# Fitting a helical minibinder to a SWIM-type domain

This site on the SWIM-type domain-containing protein from a Thermoprotei archaeon posed a problem of mixed chemistry. Its helices offered aliphatic and aromatic side chains, but charged residues and exposed backbone lay close by. A binder had to cover the oily surface while leaving polar groups with either water or a partner.

Target sequence: MSGEYLKILSKAERLIEEGRVVRISSLMFYVIGDHGKYFVYVEDRGVKCNCPGFRKRGFCSHAIAILLLILRKEYRDILEEGLRKRLQEQLNVIKQGIYPR

Starting minibinder, 84 residues: MKLSPEEGREFARAFLRSGFSESFARRLIEFVERAADELEEEAESQPGPKAEESLSDAEFLRAFASQLRSALESGNPEYFRRAQ

Predicted structure:
């Protein structure tokens, strides 16, 4: 019903848990949403997204998901380490989440 | 996963150490405070176990925002390398 900000927070955690955040670099991410795919990037010492919700409100589930990843210590360490190791082999991940072996 | 007010302050300190701008911090504070407002309104409109969970989440968010506001008022340059 109401609670649009609450829904944004809840969806952000779900995006992380469902593996919908694909790291392109330390400053740029690709997020696979329910209805679209969006870029999230760290720019001007902030987190920004190209989705309509971010354009309208200045925040969105995608940007919040990236912020949570940056701020939570257990996610932050995993994110940075995994991103570097997987960029060489994980460029196809964006297509359908299928990994070559 | 239930987060306490103390964890909210810890999150705020992590945010402050991450080098985000004052402008971004102010926008985040406004977002978080509105989310806390929504949680408190839901607790009033739908009593029960969800209401207790909503109030607990609101306390976390308010602690986070309060810590950030306190940092902004102190003017410590180590937290905000470039203010707008």
């Amino acid at each position: 019903m109401s609670g649009e900000y609450l829904k944004i927070l809840s969806k952000a955690e779900r995006l992380i848990e469902e593996g919908r955040v694909v790291r392109i670099s330390s400053l740029m991410f690709y997020v696979i949403g329910d209805h679209g795919k969006y870029f999230v990037y760290v720019e001007d010492r902030g987190v920004k997204c190209n989705c309509p919700g971010f354009r309208k409100r200045g925040f969105c589930s995608h940007a919040i998901a990236i912020l949570l990843l940056i701020l939570r210590k257990e996610y932050r360490d995993i994110l940075e380490e995994g991103l570097r190791k997987r960029l060489q082999e994980q460029l196809n991940v964006i297509k359908q989440g299928i990994y070559p072996r | 996963m239930k987060l306490s007010p103390e964890e909210g302050r810890e999150f705020a300190r992590a945010f402050l150490r991450s080098g985000f701008s004052e402008s971004f911090a102010r926008r985040l504070i406004e977002f978080v405070e509105r989310a806390a407002d929504e949680l408190e309104e839901e607790a009033e409109s739908q009593p029960g176990p969800k209401a207790e969970e909503s109030l607990s989440d609101a306390e976390f968010l308010r602690a986070f925002a309060s810590q950030l506001r306190s940092a902004l008022e102190s003017g410590n340059p180590e937290y905000f390398r470039r203010a707008q």

All structures and outcomes described here were computed, and none came from a binding measurement. Each round changed the binder and compared the result with the incumbent, the best design up to that point.

## The first helix and its flanking loops

Round 1 made the change G19→R in the loop after the binder's first helix, and predicted affinity rose. Arginine kept glycine's backbone hydrogen bond to target R45. The gains appeared nearby: binder A14 met target Y75, while binder R17 formed a salt bridge with target E74 and rested against I78. Replacing a flexible glycine may have helped to position the end of the helix. R19 was carried forward.

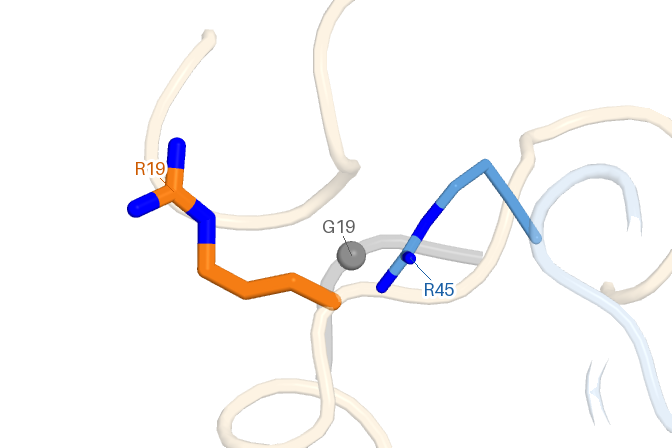
G19→R beside target R45, with the old side chain gray, the new one orange and target residues blue. Throughout, dashed lines are the polar contacts of just the one model drawn; the discussion ignores those that don't recur across predictions.

Round 2 tried R13→K/R19→M, which ranked far worse. In the incumbent, binder R13 had only grazed target I78, and R19 had bonded to target R45 through its backbone. The variant could not be placed reliably on the target. Those modest contacts did not explain so large a loss, and neither change was tested alone.

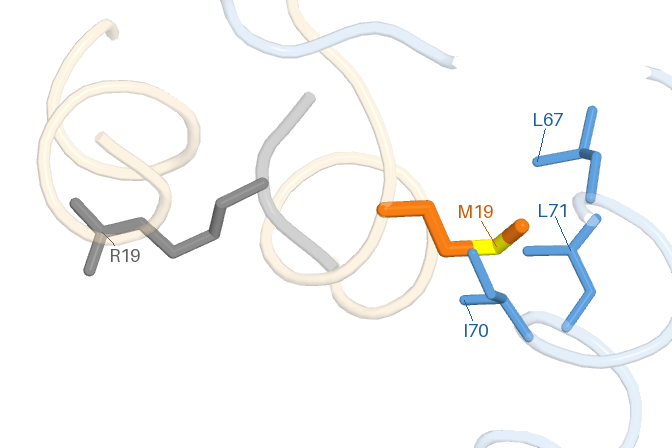
R19→M, overlaid on the earlier design's pose, with target L67, I70 and L71.

With F15→L/R19→G in round 3, predicted affinity fell sharply. Binder F15 had lain against target L67 and L71, and the variant had no dependable binding mode. Since glycine merely restored the starting residue, suspicion fell mainly on the leucine, which may have been too small to cover both target side chains as the ring had.

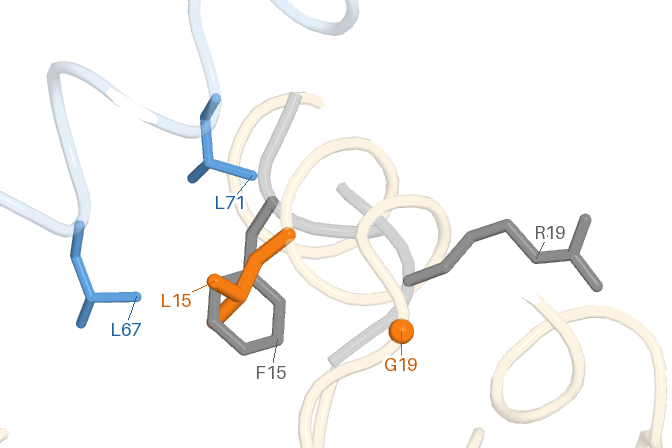
F15→L/R19→G with target L67 and L71.

Round 4 introduced L3→R near the binder's N-terminus and ranked better. Leucine had found no lasting partner, whereas arginine formed a salt bridge with target E13. The long, positive side chain probably turned an idle position into a useful one by reaching that carboxylate. R3 joined R19 in the incumbent.

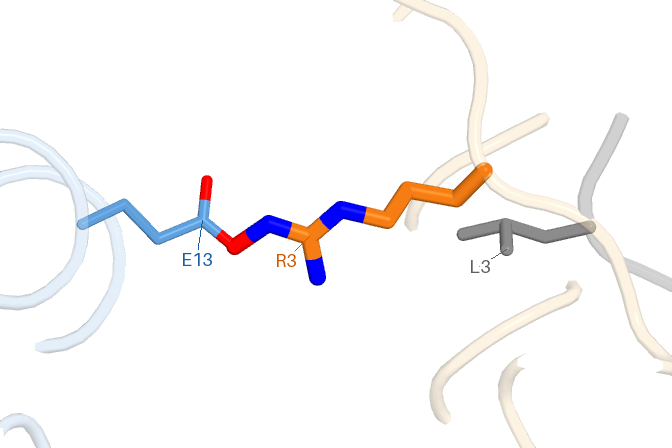
L3→R with target E13.

## The second helix

In round 5, L28→M raised predicted affinity. Leucine had touched target F59 and L67; methionine kept L67 and exchanged F59 for I64. Binder R27 also settled against target G58, although binder F20 lost contact with target V47. Methionine is unbranched and flexible, which may have let it follow this hydrophobic surface more closely. M28 was retained.

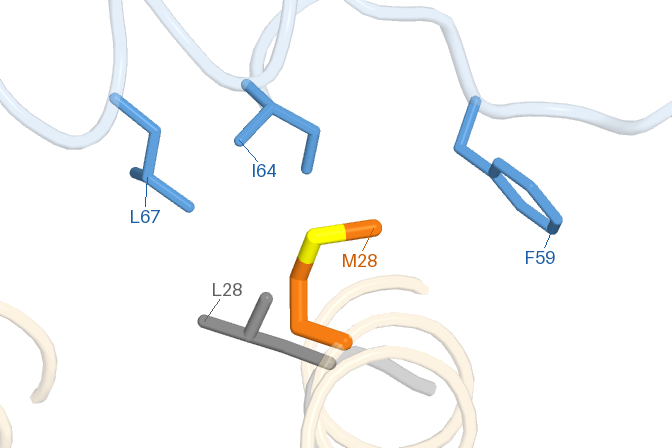
L28→M among target F59, I64 and L67.

Round 6 reversed a charge with E38→R, and the design ranked far worse. Binder E38 had hydrogen-bonded to the backbone of target G3, E4, Y5 and L6, where a helix begins. With arginine, no credible complex emerged. The first turn of a helix exposes NH groups and carries a partial positive charge, so glutamate probably served as a cap, a role that a positive hydrogen-bond donor could not fill.

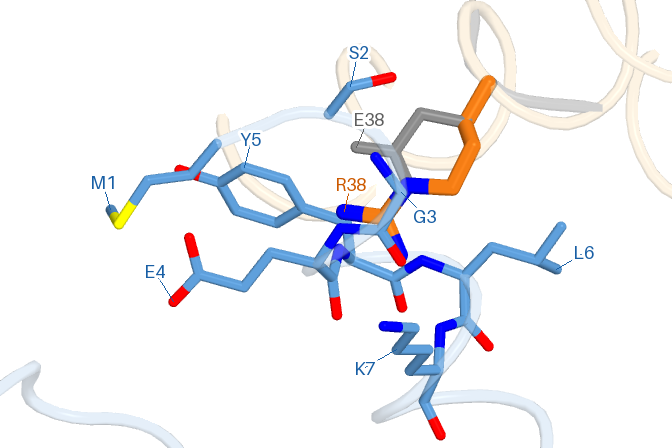
E38→R, overlaid on the earlier design's pose, with target residues M1 through K7.

## The binder's N-terminus and third helix

K2→L, in round 7, left predicted affinity about the same. Lysine had made no consistent contact, while leucine reached target L9. Binder M1 also touched target E13 and E17 and made a backbone hydrogen bond to target R72. Contacts from a mobile chain end may be worth little, since holding it still costs entropy. The incumbent kept K2.

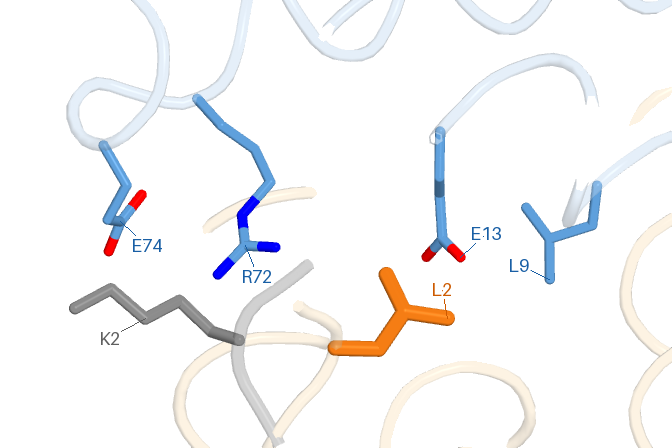
K2→L with target L9, E13, R72 and E74.

Round 8 placed F64→L in the third helix and ranked worse. Phenylalanine had reached target L71, but leucine held no stable contact. New contacts elsewhere, from binder M1, F20 and F60 to target E74, L67 and R72 respectively, did not compensate. The shorter side chain apparently could not span the gap, and F64 stayed.

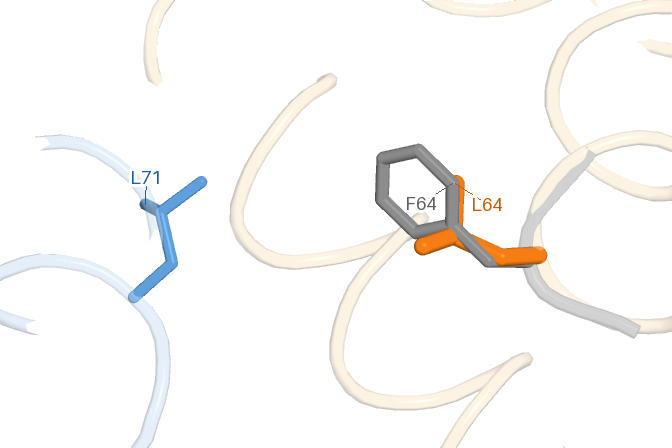
F64→L with target L71.

## Around target L71 and the neighboring strands

Round 9 tested F15→D, and predicted affinity dropped steeply. The ring that had covered target L67 and L71 was gone, and the binder's placement became uncertain. Aspartate is short and costly to strip of water, making it a poor partner for leucines. Together with round 3, this suggested that position 15 needed a large hydrophobic group.

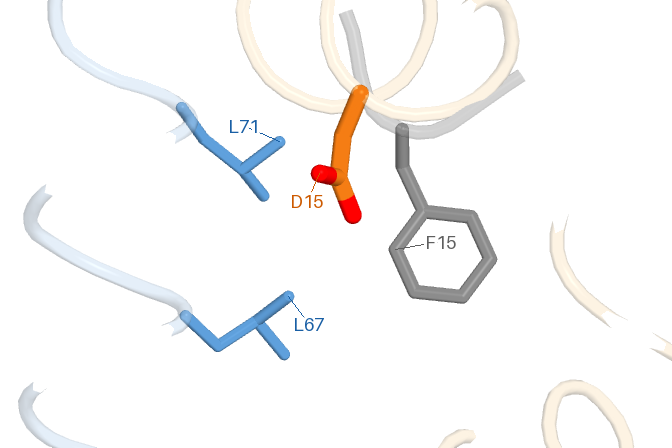
F15→D, overlaid on the earlier design's pose, with target L67 and L71.

The loop change F20→P ranked far worse in round 10. Binder F20 had nestled against target V42, R45 and G46, whereas the proline variant yielded no trustworthy arrangement. Proline both removed the aromatic surface and restricted the backbone, so it may also have disturbed the neighboring binder S21, a backbone partner of target R45.

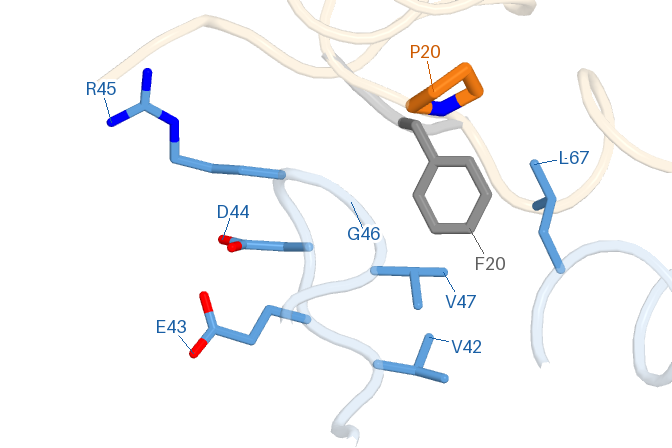
F20→P, overlaid on the earlier design's pose, with target V42 through V47 and L67.

Round 11 combined M1→L/F64→Y, and predicted affinity fell a long way. Binder M1 had lacked a regular partner, while F64 had touched target L71. The variant was not docked with any certainty. Tyrosine's hydroxyl may have been unwelcome in nonpolar surroundings, but its effect could not be separated from that of the terminal change.

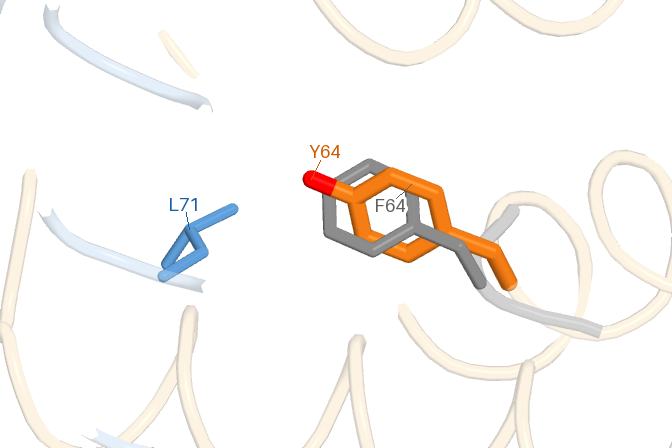
F64→Y with target L71.

## The target's N-terminal helix and the patch at I70

Round 12 brought E38→F, which ranked far worse. Besides its hydrogen bonds, glutamate had pressed against target G3, Y5 and L6. A phenyl ring could in principle supply such packing, yet no reliable complex was predicted. The likely missing ingredient was an acceptor for the target's backbone NH groups.

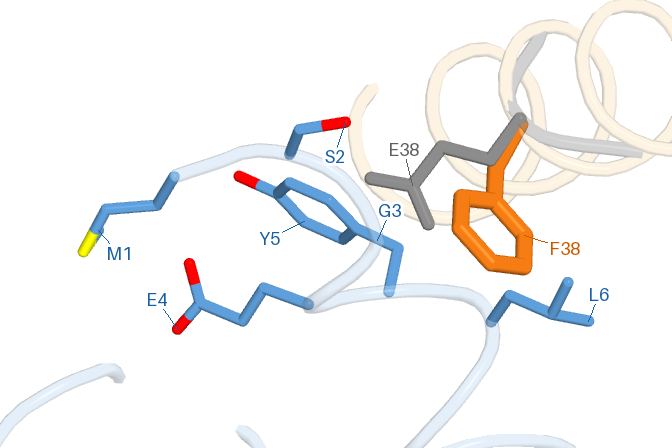
E38→F, overlaid on the earlier design's pose, with target residues M1 through L6.

After S18→E in round 13, predicted affinity fell heavily. Serine, at the end of the binder's first helix, had made no persistent contact, and glutamate only brushed target L71. Binder F20 shifted from target V42 to L67, and binder R27 lost its hydrogen bond to the backbone of target G58. A charge beside the nonpolar target residues I70 and L71 may have unsettled the wider interface.

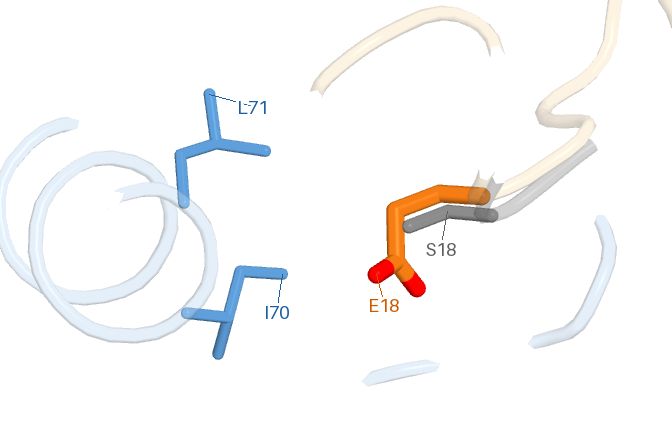
S18→E with target I70 and L71.

Round 14 paired F24→L/F31→G and ranked far worse. Binder F24 had contacted target G46, V47 and L67, while F31 had sat among target Y5, I8, L9, F59 and I64. Without these rings, the binder had no well-defined position. Glycine probably left a cavity and weakened the second helix, although the smaller residue at position 24 could have contributed too.

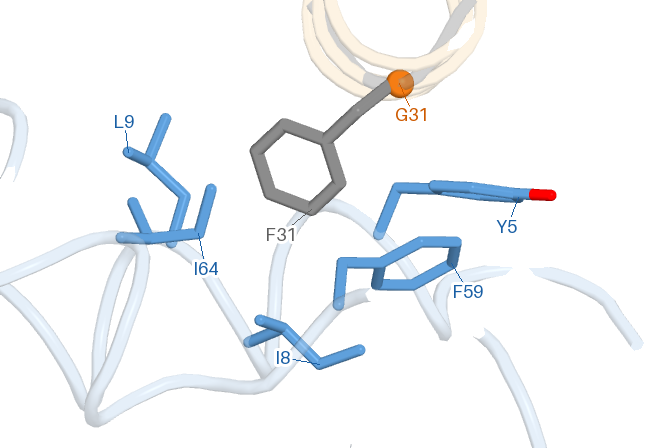
F31→G, overlaid on the earlier design's pose, with target Y5, I8, L9, F59 and I64.

In round 15, R19→G/F31→S lowered predicted affinity greatly. No convincing complex remained. Binder R19 had by then only skimmed target D44, and glycine there had been compatible with the starting interface. Putting a small, polar serine into the hydrophobic pocket that F31 had filled was therefore the likelier cause, though it was not isolated.

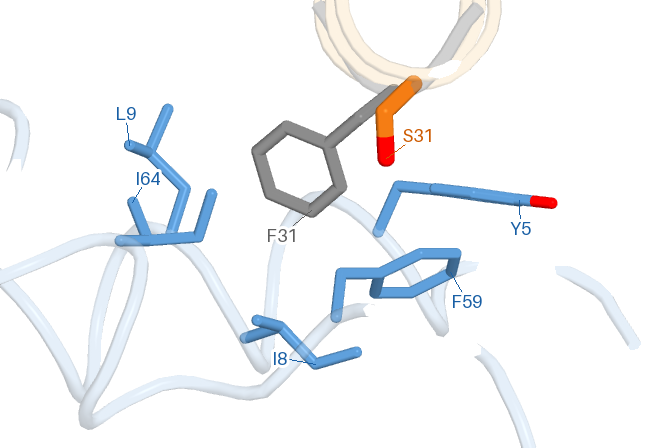
F31→S, overlaid on the earlier design's pose, with target Y5, I8, L9, F59 and I64.

The E38→A variant of round 16 ranked far worse. Alanine's side chain could not reproduce glutamate's hydrogen bonds to target G3 through L6, and the binder's location was again unresolved. Because alanine is small and suits helices, crowding alone could hardly explain the results at this position. All three replacements lacked the carboxylate, which supported the capping interpretation.

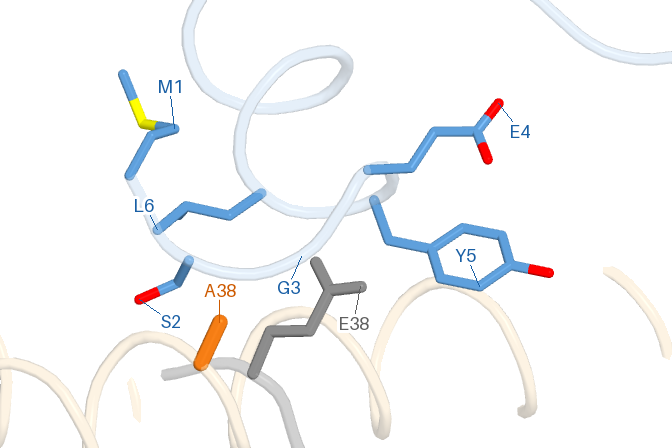
E38→A with target residues M1 through L6.

## The contact face of the first helix

Round 17 made the changes F11→M/S18→F, and predicted affinity rose. Binder F11 had touched target L68, L71 and R72, and methionine kept the latter two. Where serine had been idle, F18 lay against target V42, I70 and L71. Binder M1 also met target E74 and Y75, and binder R3 gained a hydrogen bond to Y75. Covering the nonpolar patch with a ring was a plausible benefit, consistent with glutamate's poor showing there, but neither change could be credited alone. Both were kept.

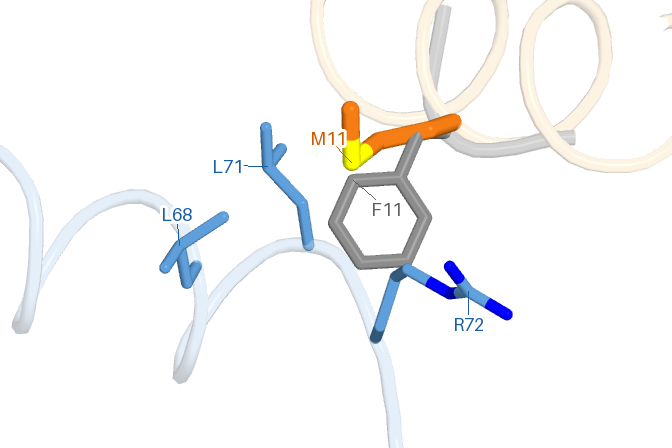
F11→M with target L68, L71 and R72.

## The whole interface

The best design carried L3→R/F11→M/S18→F/G19→R/L28→M. It ranked far better than the start, and its interface was predicted with confidence.

Final sequence: MKRSPEEGREMARAFLRFRFSESFARRMIEFVERAADELEEEAESQPGPKAEESLSDAEFLRAFASQLRSALESGNPEYFRRAQ

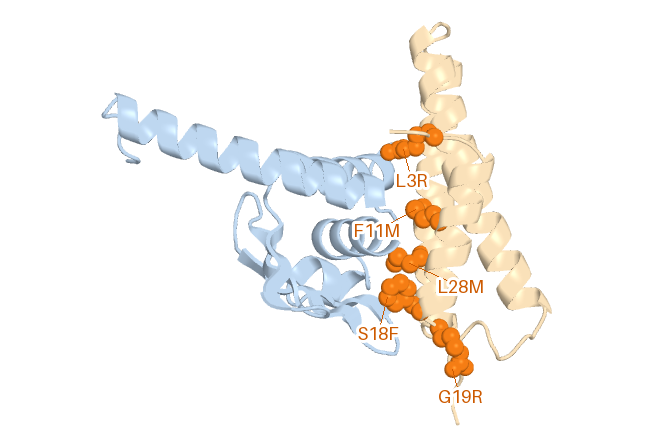
The final complex, with the target pale blue, the binder pale orange and side chains that differ from the start as orange spheres.

The predictions favored a broad hydrophobic face with a precise polar anchor. That anchor was glutamate at binder position 38, bonded to the backbone at the start of the target's first helix. The face favored phenylalanine at position 15 against target L67 and L71, and at 20 against target V42, R45 and G46, with flexible methionine at 28 against target I64 and L67. Paired changes also supported, less directly, rings at 18, 24 and 31, with methionine acceptable at 11. Phenylalanine was preferred to leucine at 64, although it was not among the final contacts.

At the edges, the predictions favored arginine at binder position 3, within reach of target E13, and arginine over glycine at 19, where the benefit seemed indirect. They disfavored removing the carboxylate at 38, placing acids at 15 or 18, putting proline at 20 and shrinking the central aromatic side chains.